# Side-chain swaps in a minibinder against a reactive intermediate/imine deaminase

The starting design was a 71-residue minibinder that lay with two helices against its target, a reactive intermediate/imine deaminase. All structures and binding outcomes described here were predicted by computer modelling, and none was measured.

Target sequence: MSRVVNPVPGLGPIFEGWVSPGVRAGGFVFTAGVIGADPVTGRVVEGVEAQIRRIFEELDLILTAHGSGLEHVVRLTMYFTDRPTQWPVLDRIRRELFPVDPPATTGVGVTAIEQGAAVEIEAIALVPGASAGDAPTPTRITR

Starting binder sequence: MVKELLKAEYNELAENLQFIMFSRVAVEEANISEEEKKKLREEIEKIAEEYRKAMFELSEAIAEEEKKEAQ

The predicted pose of the binder on its target:
Amino acid sequence: MSRVVNPVPGLGPIFEGWVSPGVRAGGFVFTAGVIGADPVTGRVVEGVEAQIRRIFEELDLILTAHGSGLEHVVRLTMYFTDRPTQWPVLDRIRRELFPVDPPATTGVGVTAIEQGAAVEIEAIALVPGASAGDAPTPTRITR
Amino acid sequence: MVKELLKAEYNELAENLQFIMFSRVAVEEANISEEEKKKLREEIEKIAEEYRKAMFELSEAIAEEEKKEAQ
């Protein structure tokens, strides 16, 4: 079973040599947990909305480098340091980005995120046009 | 260098894709009918897919250049 890890230009230094930003395997792309980081400095940007918008830009760069894109996301996992105030901002942006068939989503509060970030998000996306041949075909599927 | 040219091209396409993503937000906020929004969403998605295919091919080419440098 092959795994693909491609370079992702435009992310900046936040992932330098530490973790793969994304891994493509079995017809899916799995992203790292992503905070909204400035592409030049690698430091978290100021403001909850700016962080969330940058997170989705970074996710889209990662997914696109692996043959996917935001419209193919099937799962989002979201971590908040202050969920009651932060979730409404994220939910608005999420609805703008996923107006049809929104992904399965978890959103939970946590004590802290690296660099003091407000929000961190990870995603799982389908690779469009990939056959199920990258994963074992079920012996029988009835329905 | 071939790798650096490929990265520059990827980043140019990424900038264009970000404008396309901004257009999606503007469509949702526009004071127009849902039918008009649906048509614009479909057109924007078609354009975005063209950019994504090109960017994926560039990322694959960059990976190949990195393998050559490691040899």
């Amino acid at each position: 079973m092959s795994r693909v890890v491609n370079p992702v230009p435009g992310l900046g230094p936040i992932f330098e040599g530490w973790v793969s930003p994304g891994v493509r395997a079995g017809g899916f792309v799995f992203t790292a947990g992503v905070i909204g980081a400035d592409p030049v400095t690698g430091r978290v940007v100021e403001g909850v909305e700016a962080q969330i918008r940058r997170i989705f830009e970074e996710l889209d760069l990662i997914l696109t480098a692996h043959g996917s894109g935001l419209e193919h996301v099937v799962r989002l996992t979201m971590y908040f340091t202050d969920r009651p105030t932060q979730w409404p901002v994220l939910d608005r942006i999420r609805r703008e980005l996923f107006p049809v068939d929104p992904p399965a989503t978890t959103g939970v509060g946590v004590t802290a995120i690296e660099q003091g970030a407000a929000v961190e998000i990870e995603a799982i996306a389908l690779v469009p046009g990939a056959s199920a041949g990258d994963a074992p075909t079920p012996t029988r599927i009835t329905r | 260098m071939v790798k650096e040219l490929l990265k520059a091209e990827y980043n140019e396409l990424a900038e264009n894709l970000q404008f396309i993503m901004f257009s999606r937000v503007a469509v949702e906020e526009a004071n127009i009918s849902e039918e008009e929004k649906k048509k614009l969403r479909e057109e924007i998605e078609k354009i975005a897919e063209e950019y994504r295919k090109a960017m994926f091919e560039l990322s694959e080419a960059i990976a190949e250049e990195e393998k050559k440098e490691a040899q």

The binder's second helix made most of the contacts. Its R52 formed salt bridges with target D60 and E71, while M55 and F56 covered the target's T64 to G67 stretch. Binder S59, E60, I62, A63 and E66 followed the target loop around N6 and P7. On the first helix, Y10 and N11 met target P9 and G10, and R24 and V25 reached target L97 and E96. Binder E29 and E49 sat near like charges, target E96 and E71 respectively.

Each step changed one or two binder residues in the best design so far and was judged against that design.

## Step 1: E45->Y

Binder E45, on the second helix, had no steady contact with the target. Replacing it with tyrosine was a probable improvement, and the swap was kept. Y45 rested against target E71, suggesting that the broad ring supplied contact where an acid, facing another acid, could not.

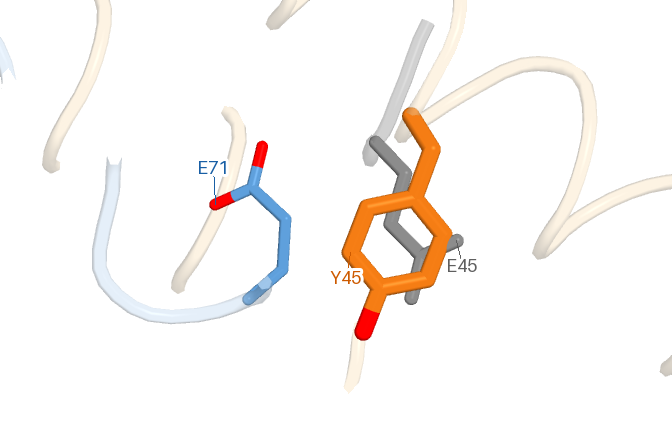
E45->Y beside target E71, with the old side chain gray, the new one orange and target residues blue, as in all close-ups. Only one of the repeated predictions is pictured each time, with dashes for its possible hydrogen bonds; the text goes by what most predictions agree on, which may be fewer bonds.

## Step 2: N11->D and A63->L

Binder N11 hydrogen-bonded to the backbone of target G10, and A63 lay against target P7. The predicted call for the two swaps was greatly reduced binding, and both were dropped. The model could not place this binder reliably. Aspartate lacks asparagine's hydrogen-bond donor and leucine might have crowded the loop, but neither swap was tested alone.

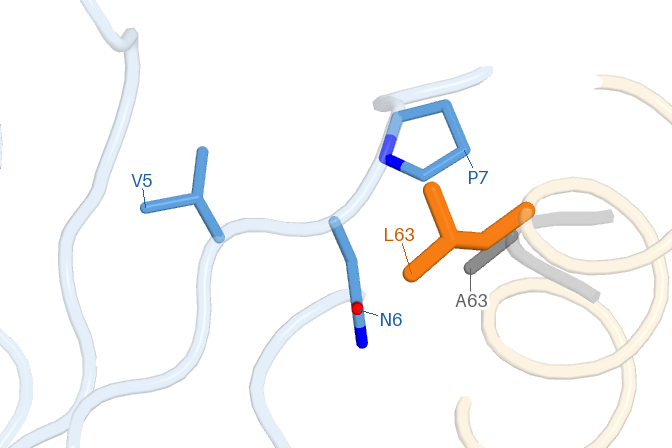
A63->L with target V5, N6 and P7.

## Step 3: E28->S

Binder E28, on the first helix, made no lasting target contact at this stage. For E28->S, the model expected binding to fall sharply, so glutamate stayed. Serine made no lasting contact either, and the distant binder K7 lost its contact with target P9. The local contacts did not explain so large an effect.

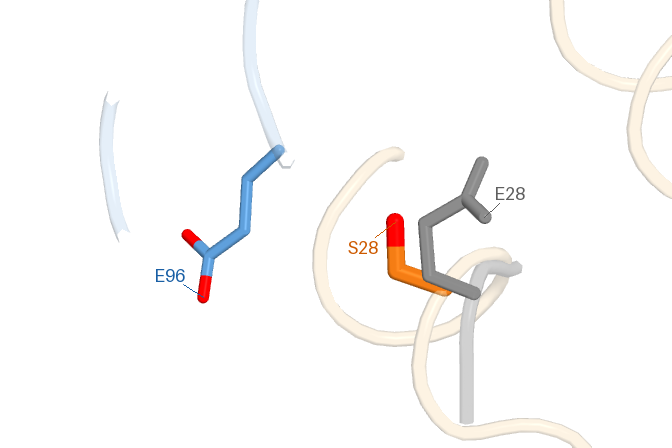
E28->S near target E96, with the old binder laid onto the new pose.

## Step 4: Y10->P and A63->K

In the best design so far, binder Y10 lay against target P9 and A65 and hydrogen-bonded to the backbones of L61 and A65. Binder A63 touched target P7. Together the swaps were a probable impairment and were discarded.

P10 only grazed target G10, whereas K63 hydrogen-bonded to target N6 and the V5 backbone and lay along N6 and P7. Elsewhere, binder L13, Q18 and V25 gained contacts and K7 lost one. Losing the ring and putting proline in a helix may have outweighed the gains, though the two effects could not be separated.

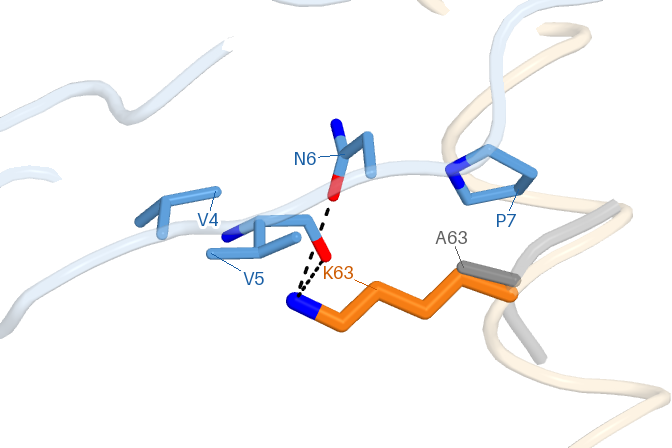
A63->K with target V4, V5, N6 and P7.

## Step 5: Y10->I

Here isoleucine alone replaced binder Y10, with its contacts to target P9, L61 and A65. The prediction was much weaker binding, and the swap was rejected. No reliable placement emerged. Hydrophobicity alone seemed insufficient, perhaps because a short, branched side chain could not span the surface that the ring covered.

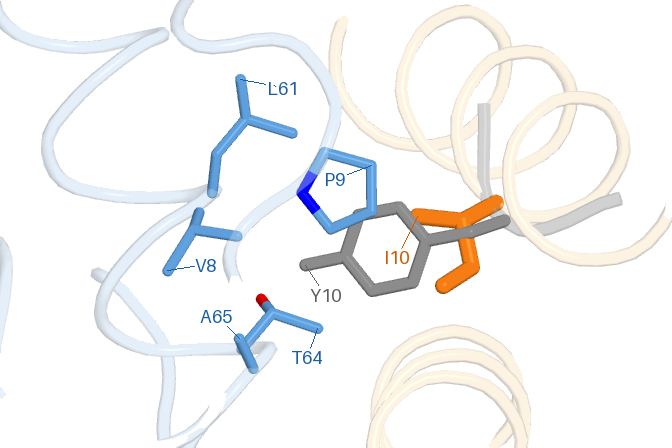
Y10->I among target V8, P9, L61, T64 and A65.

## Step 6: R24->A and E29->K

Binder R24 hydrogen-bonded to the backbone of target L97, while E29 now had no steady partner. For these swaps, the model expected binding to rise, and both were carried forward.

A24 gave up the hydrogen bond, but K29 lay against target E96 and formed a salt bridge with it. Binder V25 also settled against E96, and R41 against target P99. Reversing a charge beside an acidic residue was a plausible source of the gain, but the result belonged to the pair.

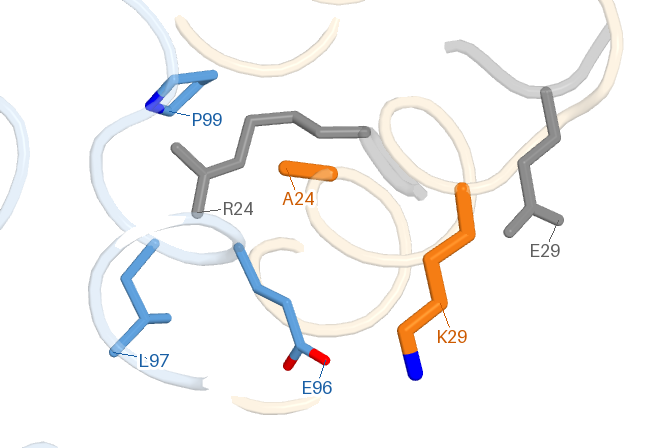
R24->A and E29->K with target E96, L97 and P99.

## Step 7: V25->K and E28->N

Binder V25 rested on target E96, and E28 now touched target P99. The double swap was a probable impairment, and a large one, so it was abandoned. N28 kept the P99 contact and hydrogen-bonded to the E96 backbone. K25 lay against target L97 but came close to the positive target R53. Repulsion there may have contributed, although this step could not apportion the loss.

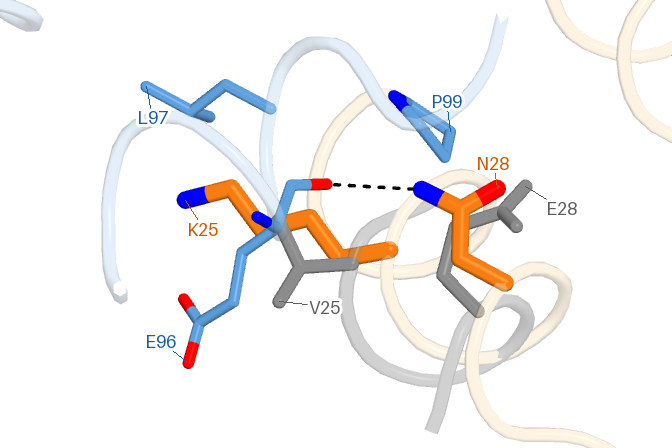
E28->N and V25->K with target E96, L97 and P99.

## Step 8: Y45->K

Lysine replaced binder Y45, which leaned on target E71. The predicted call was severely reduced binding, and tyrosine was retained. Despite its complementary charge, K45 found no steady partner. The position appeared to reward the surface of a ring more than a flexible positive side chain.

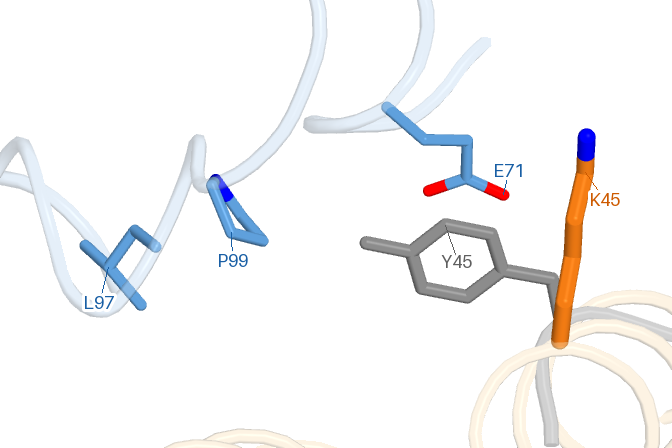
Y45->K with target E71, L97 and P99.

## Step 9: L17->M and R41->K

Binder L17 brushed target D60 and T64, and R41 lay against target P99. For these two conservative swaps, the model expected binding to drop steeply, and neither was kept.

M17 brushed only D60, and K41 scarcely reached P99. At target E71, binder Y45 lost contact while R52 moved closer in. Thinner contact along this edge might have explained the loss, but either swap could have been responsible.

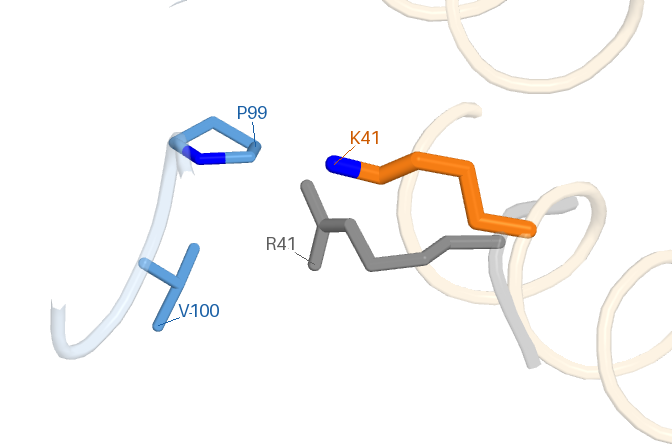
R41->K with target P99 and V100.

## Step 10: Y10->F

In the best design so far, binder Y10 touched target P9 and hydrogen-bonded to the L61 backbone. Removing its hydroxyl was a probable improvement, and phenylalanine was adopted. F10 lay against both P9 and A65 of the target. The hydrogen bond was apparently dispensable, and a wholly nonpolar ring seemed to suit these nonpolar neighbours better.

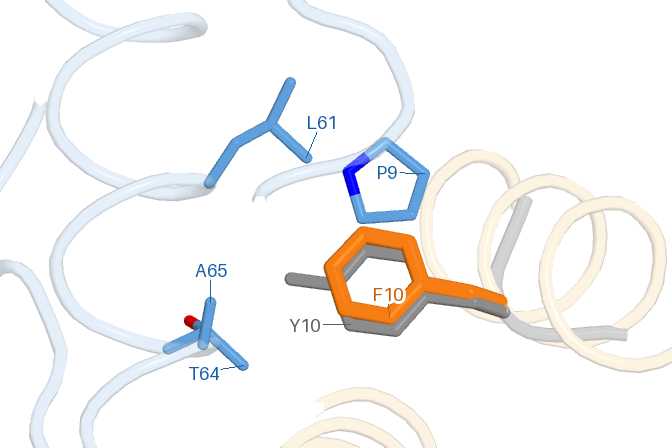
Y10->F among target P9, L61, T64 and A65.

## Step 11: E28->K

Binder E28, resting against target P99, was changed to lysine. The prediction was reduced binding, so the swap was set aside. K28 only skimmed target R95. Binder Q18 gained a hydrogen bond to target E57, but K29 lost its contact and salt bridge with target E96. A second lysine beside K29, and near a target arginine, may have unsettled that pairing.

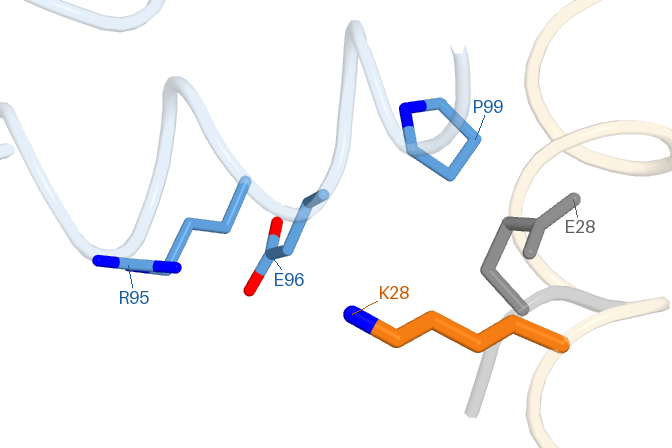
E28->K with target R95, E96 and P99.

## Step 12: V25->K

Binder V25, still against target E96, was now changed to lysine on its own. The model expected binding to fall markedly, and valine stayed. K25 had no steady contact, and K29 again lost its hold on E96, although binder E49 gained a hydrogen bond to target H72. Lysine here could therefore do harm without the N28 of step 7. Compact valine probably helped seat this part of the helix.

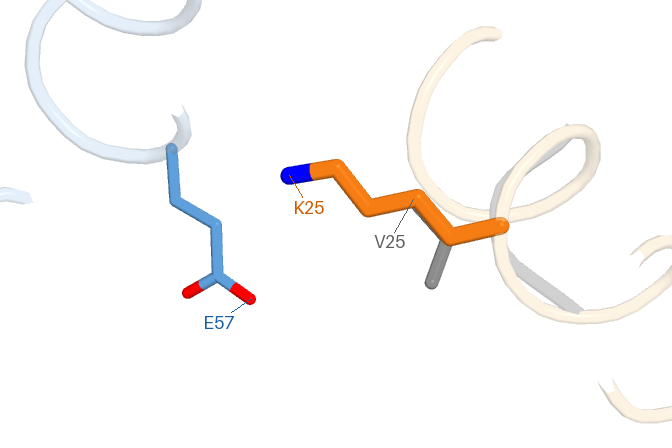
V25->K with target E57, the old binder laid onto the new pose.

## Step 13: E28->S

Serine was tried again at binder position 28, where glutamate now touched target P99. The swap was a probable wash and was not adopted. S28 kept the P99 contact. The contrast with step 3 suggested that the swaps accepted since then had made the binder more tolerant here, though the contacts did not establish why.

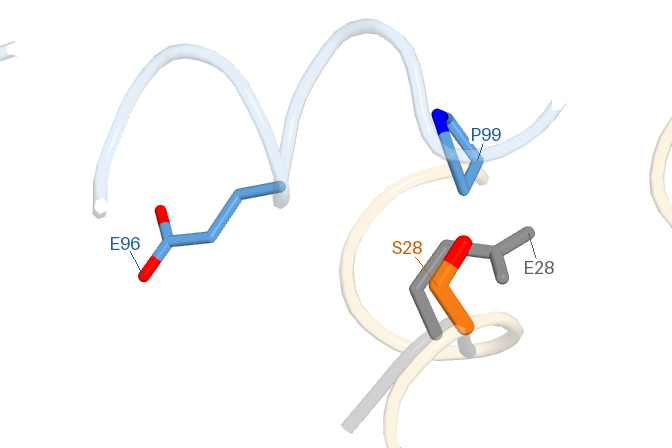
E28->S with target E96 and P99.

## Step 14: S59->M

Binder S59 hydrogen-bonded to the backbone of target P7 and touched A65. The predicted call for methionine was greatly reduced binding, and serine remained.

M59 touched target N6, P7 and A65 but lacked the hydrogen bond. Binder F10, Y45 and I62 lost contacts with target A65, E71 and P9 respectively, while Q18 and R52 gained some. The larger side chain probably acted as a wedge in a closely fitted site.

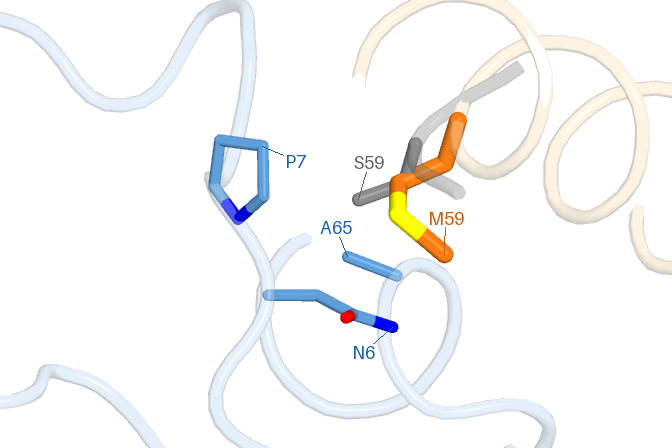
S59->M with target N6, P7 and A65.

## Step 15: F10->H

Histidine replaced binder F10, which lay against target P9 and A65. The model expected binding to fall a long way, and the swap was discarded. H10 kept only P9. Binder N11 and S59 lost their hydrogen bonds to the target backbone, and I62 left P9. A smaller, more polar ring seemed unable to steady the binder against this loop.

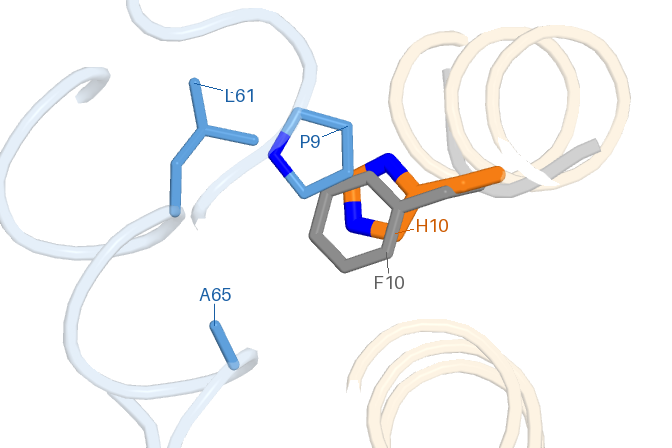
F10->H with target P9, L61 and A65.

## Step 16: Y45->E

Binder Y45, against target E71, was returned to the original glutamate. The reversal was a probable impairment and was not kept. E45 again had no steady contact, and closer contact between binder R52 and E71 apparently did not compensate. As in step 1, the ring was favored.

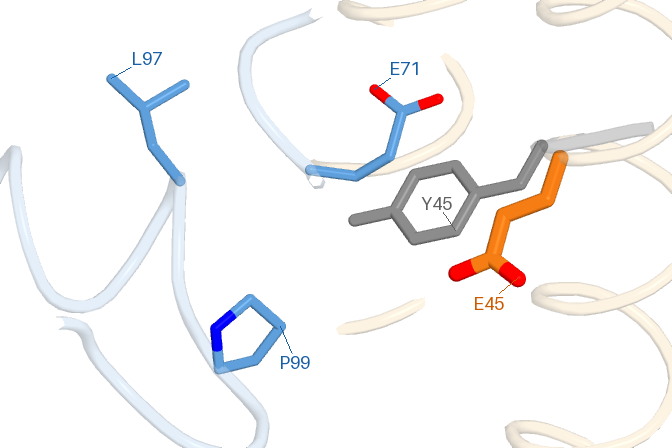
Y45->E with target E71, L97 and P99.

## Step 17: F10->D

Aspartate replaced binder F10 and its contacts with target P9 and A65. The prediction was far weaker binding, so phenylalanine was retained. The binder shifted on the target, leaving D10 only grazing P9 and G10, and binder K7, N11 and E66 lost contacts with that loop. A short, charged side chain was probably a poor match for this nonpolar patch.

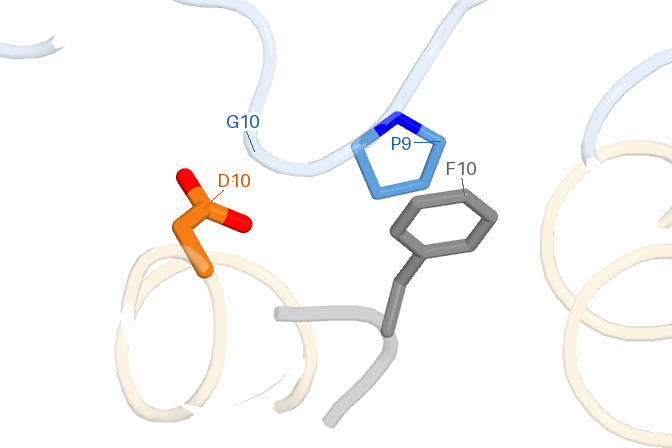
F10->D with target P9 and G10, the old binder laid onto the new pose.

## Step 18: N16->E and E28->S

Binder N16 had no steady target contact, and E28 touched target P99. For this pair, the model expected binding to hold about level, and the best design so far stood. E16 also stayed clear of the target, while S28 only just reached P99. Neither side chain seemed to contribute much in this setting.

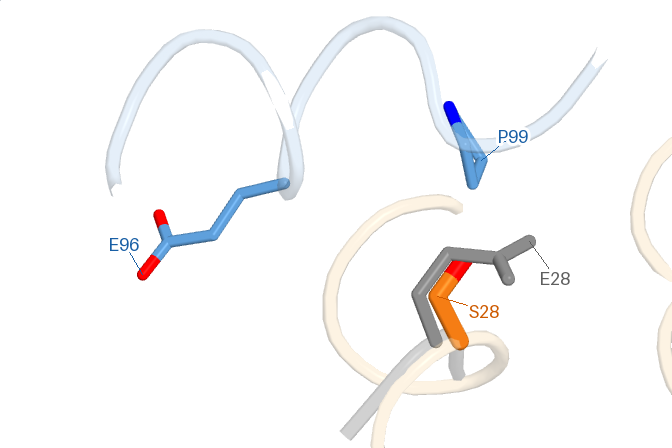
E28->S with target E96 and P99.

## The final design

The best design overall emerged at step 10 and carried Y10->F, R24->A, E29->K and E45->Y. It was predicted to bind far better than the starting design, with a confidently modelled interface.

Final binder sequence: MVKELLKAEFNELAENLQFIMFSAVAVEKANISEEEKKKLREEIYKIAEEYRKAMFELSEAIAEEEKKEAQ

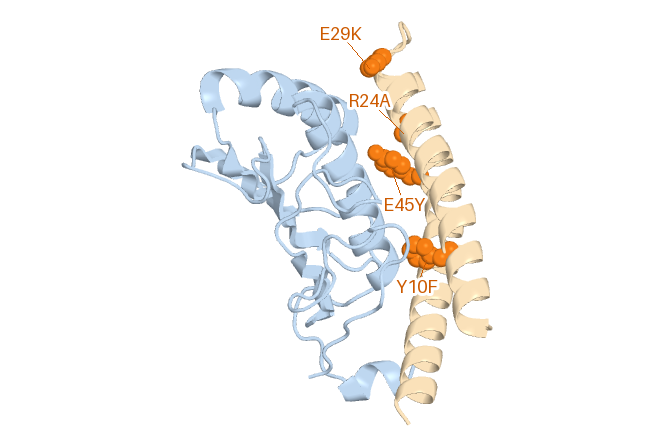
The whole final complex, with the target pale blue, the binder pale orange and the side chains that differ from the start as orange spheres.

## What the target wants from a binder

The predictions favored a large aromatic ring at binder position 10, against target P9 and A65, with phenylalanine ahead of tyrosine. They also favored tyrosine over either charged residue tried at 45, beside target E71, and a small hydrogen-bonding serine at 59, against the target P7 backbone. Near target E96 they favored valine at 25 and a salt-bridging lysine at 29, the latter introduced only together with alanine at 24.

Binder R52, M55, F56, E60, I62 and E66 supplied much of the remaining interface but were never varied. N11, L17, R41 and A63 were changed only in pairs, so their individual requirements stayed uncertain.

The predictions argued against isoleucine, histidine or aspartate at binder position 10, methionine's bulk at 59, and lysine at 25, 28 or 45. A nearby acid on the target was thus not enough reason to add a positive charge, which appeared useful only where it could form a steady salt bridge without disturbing its neighbours.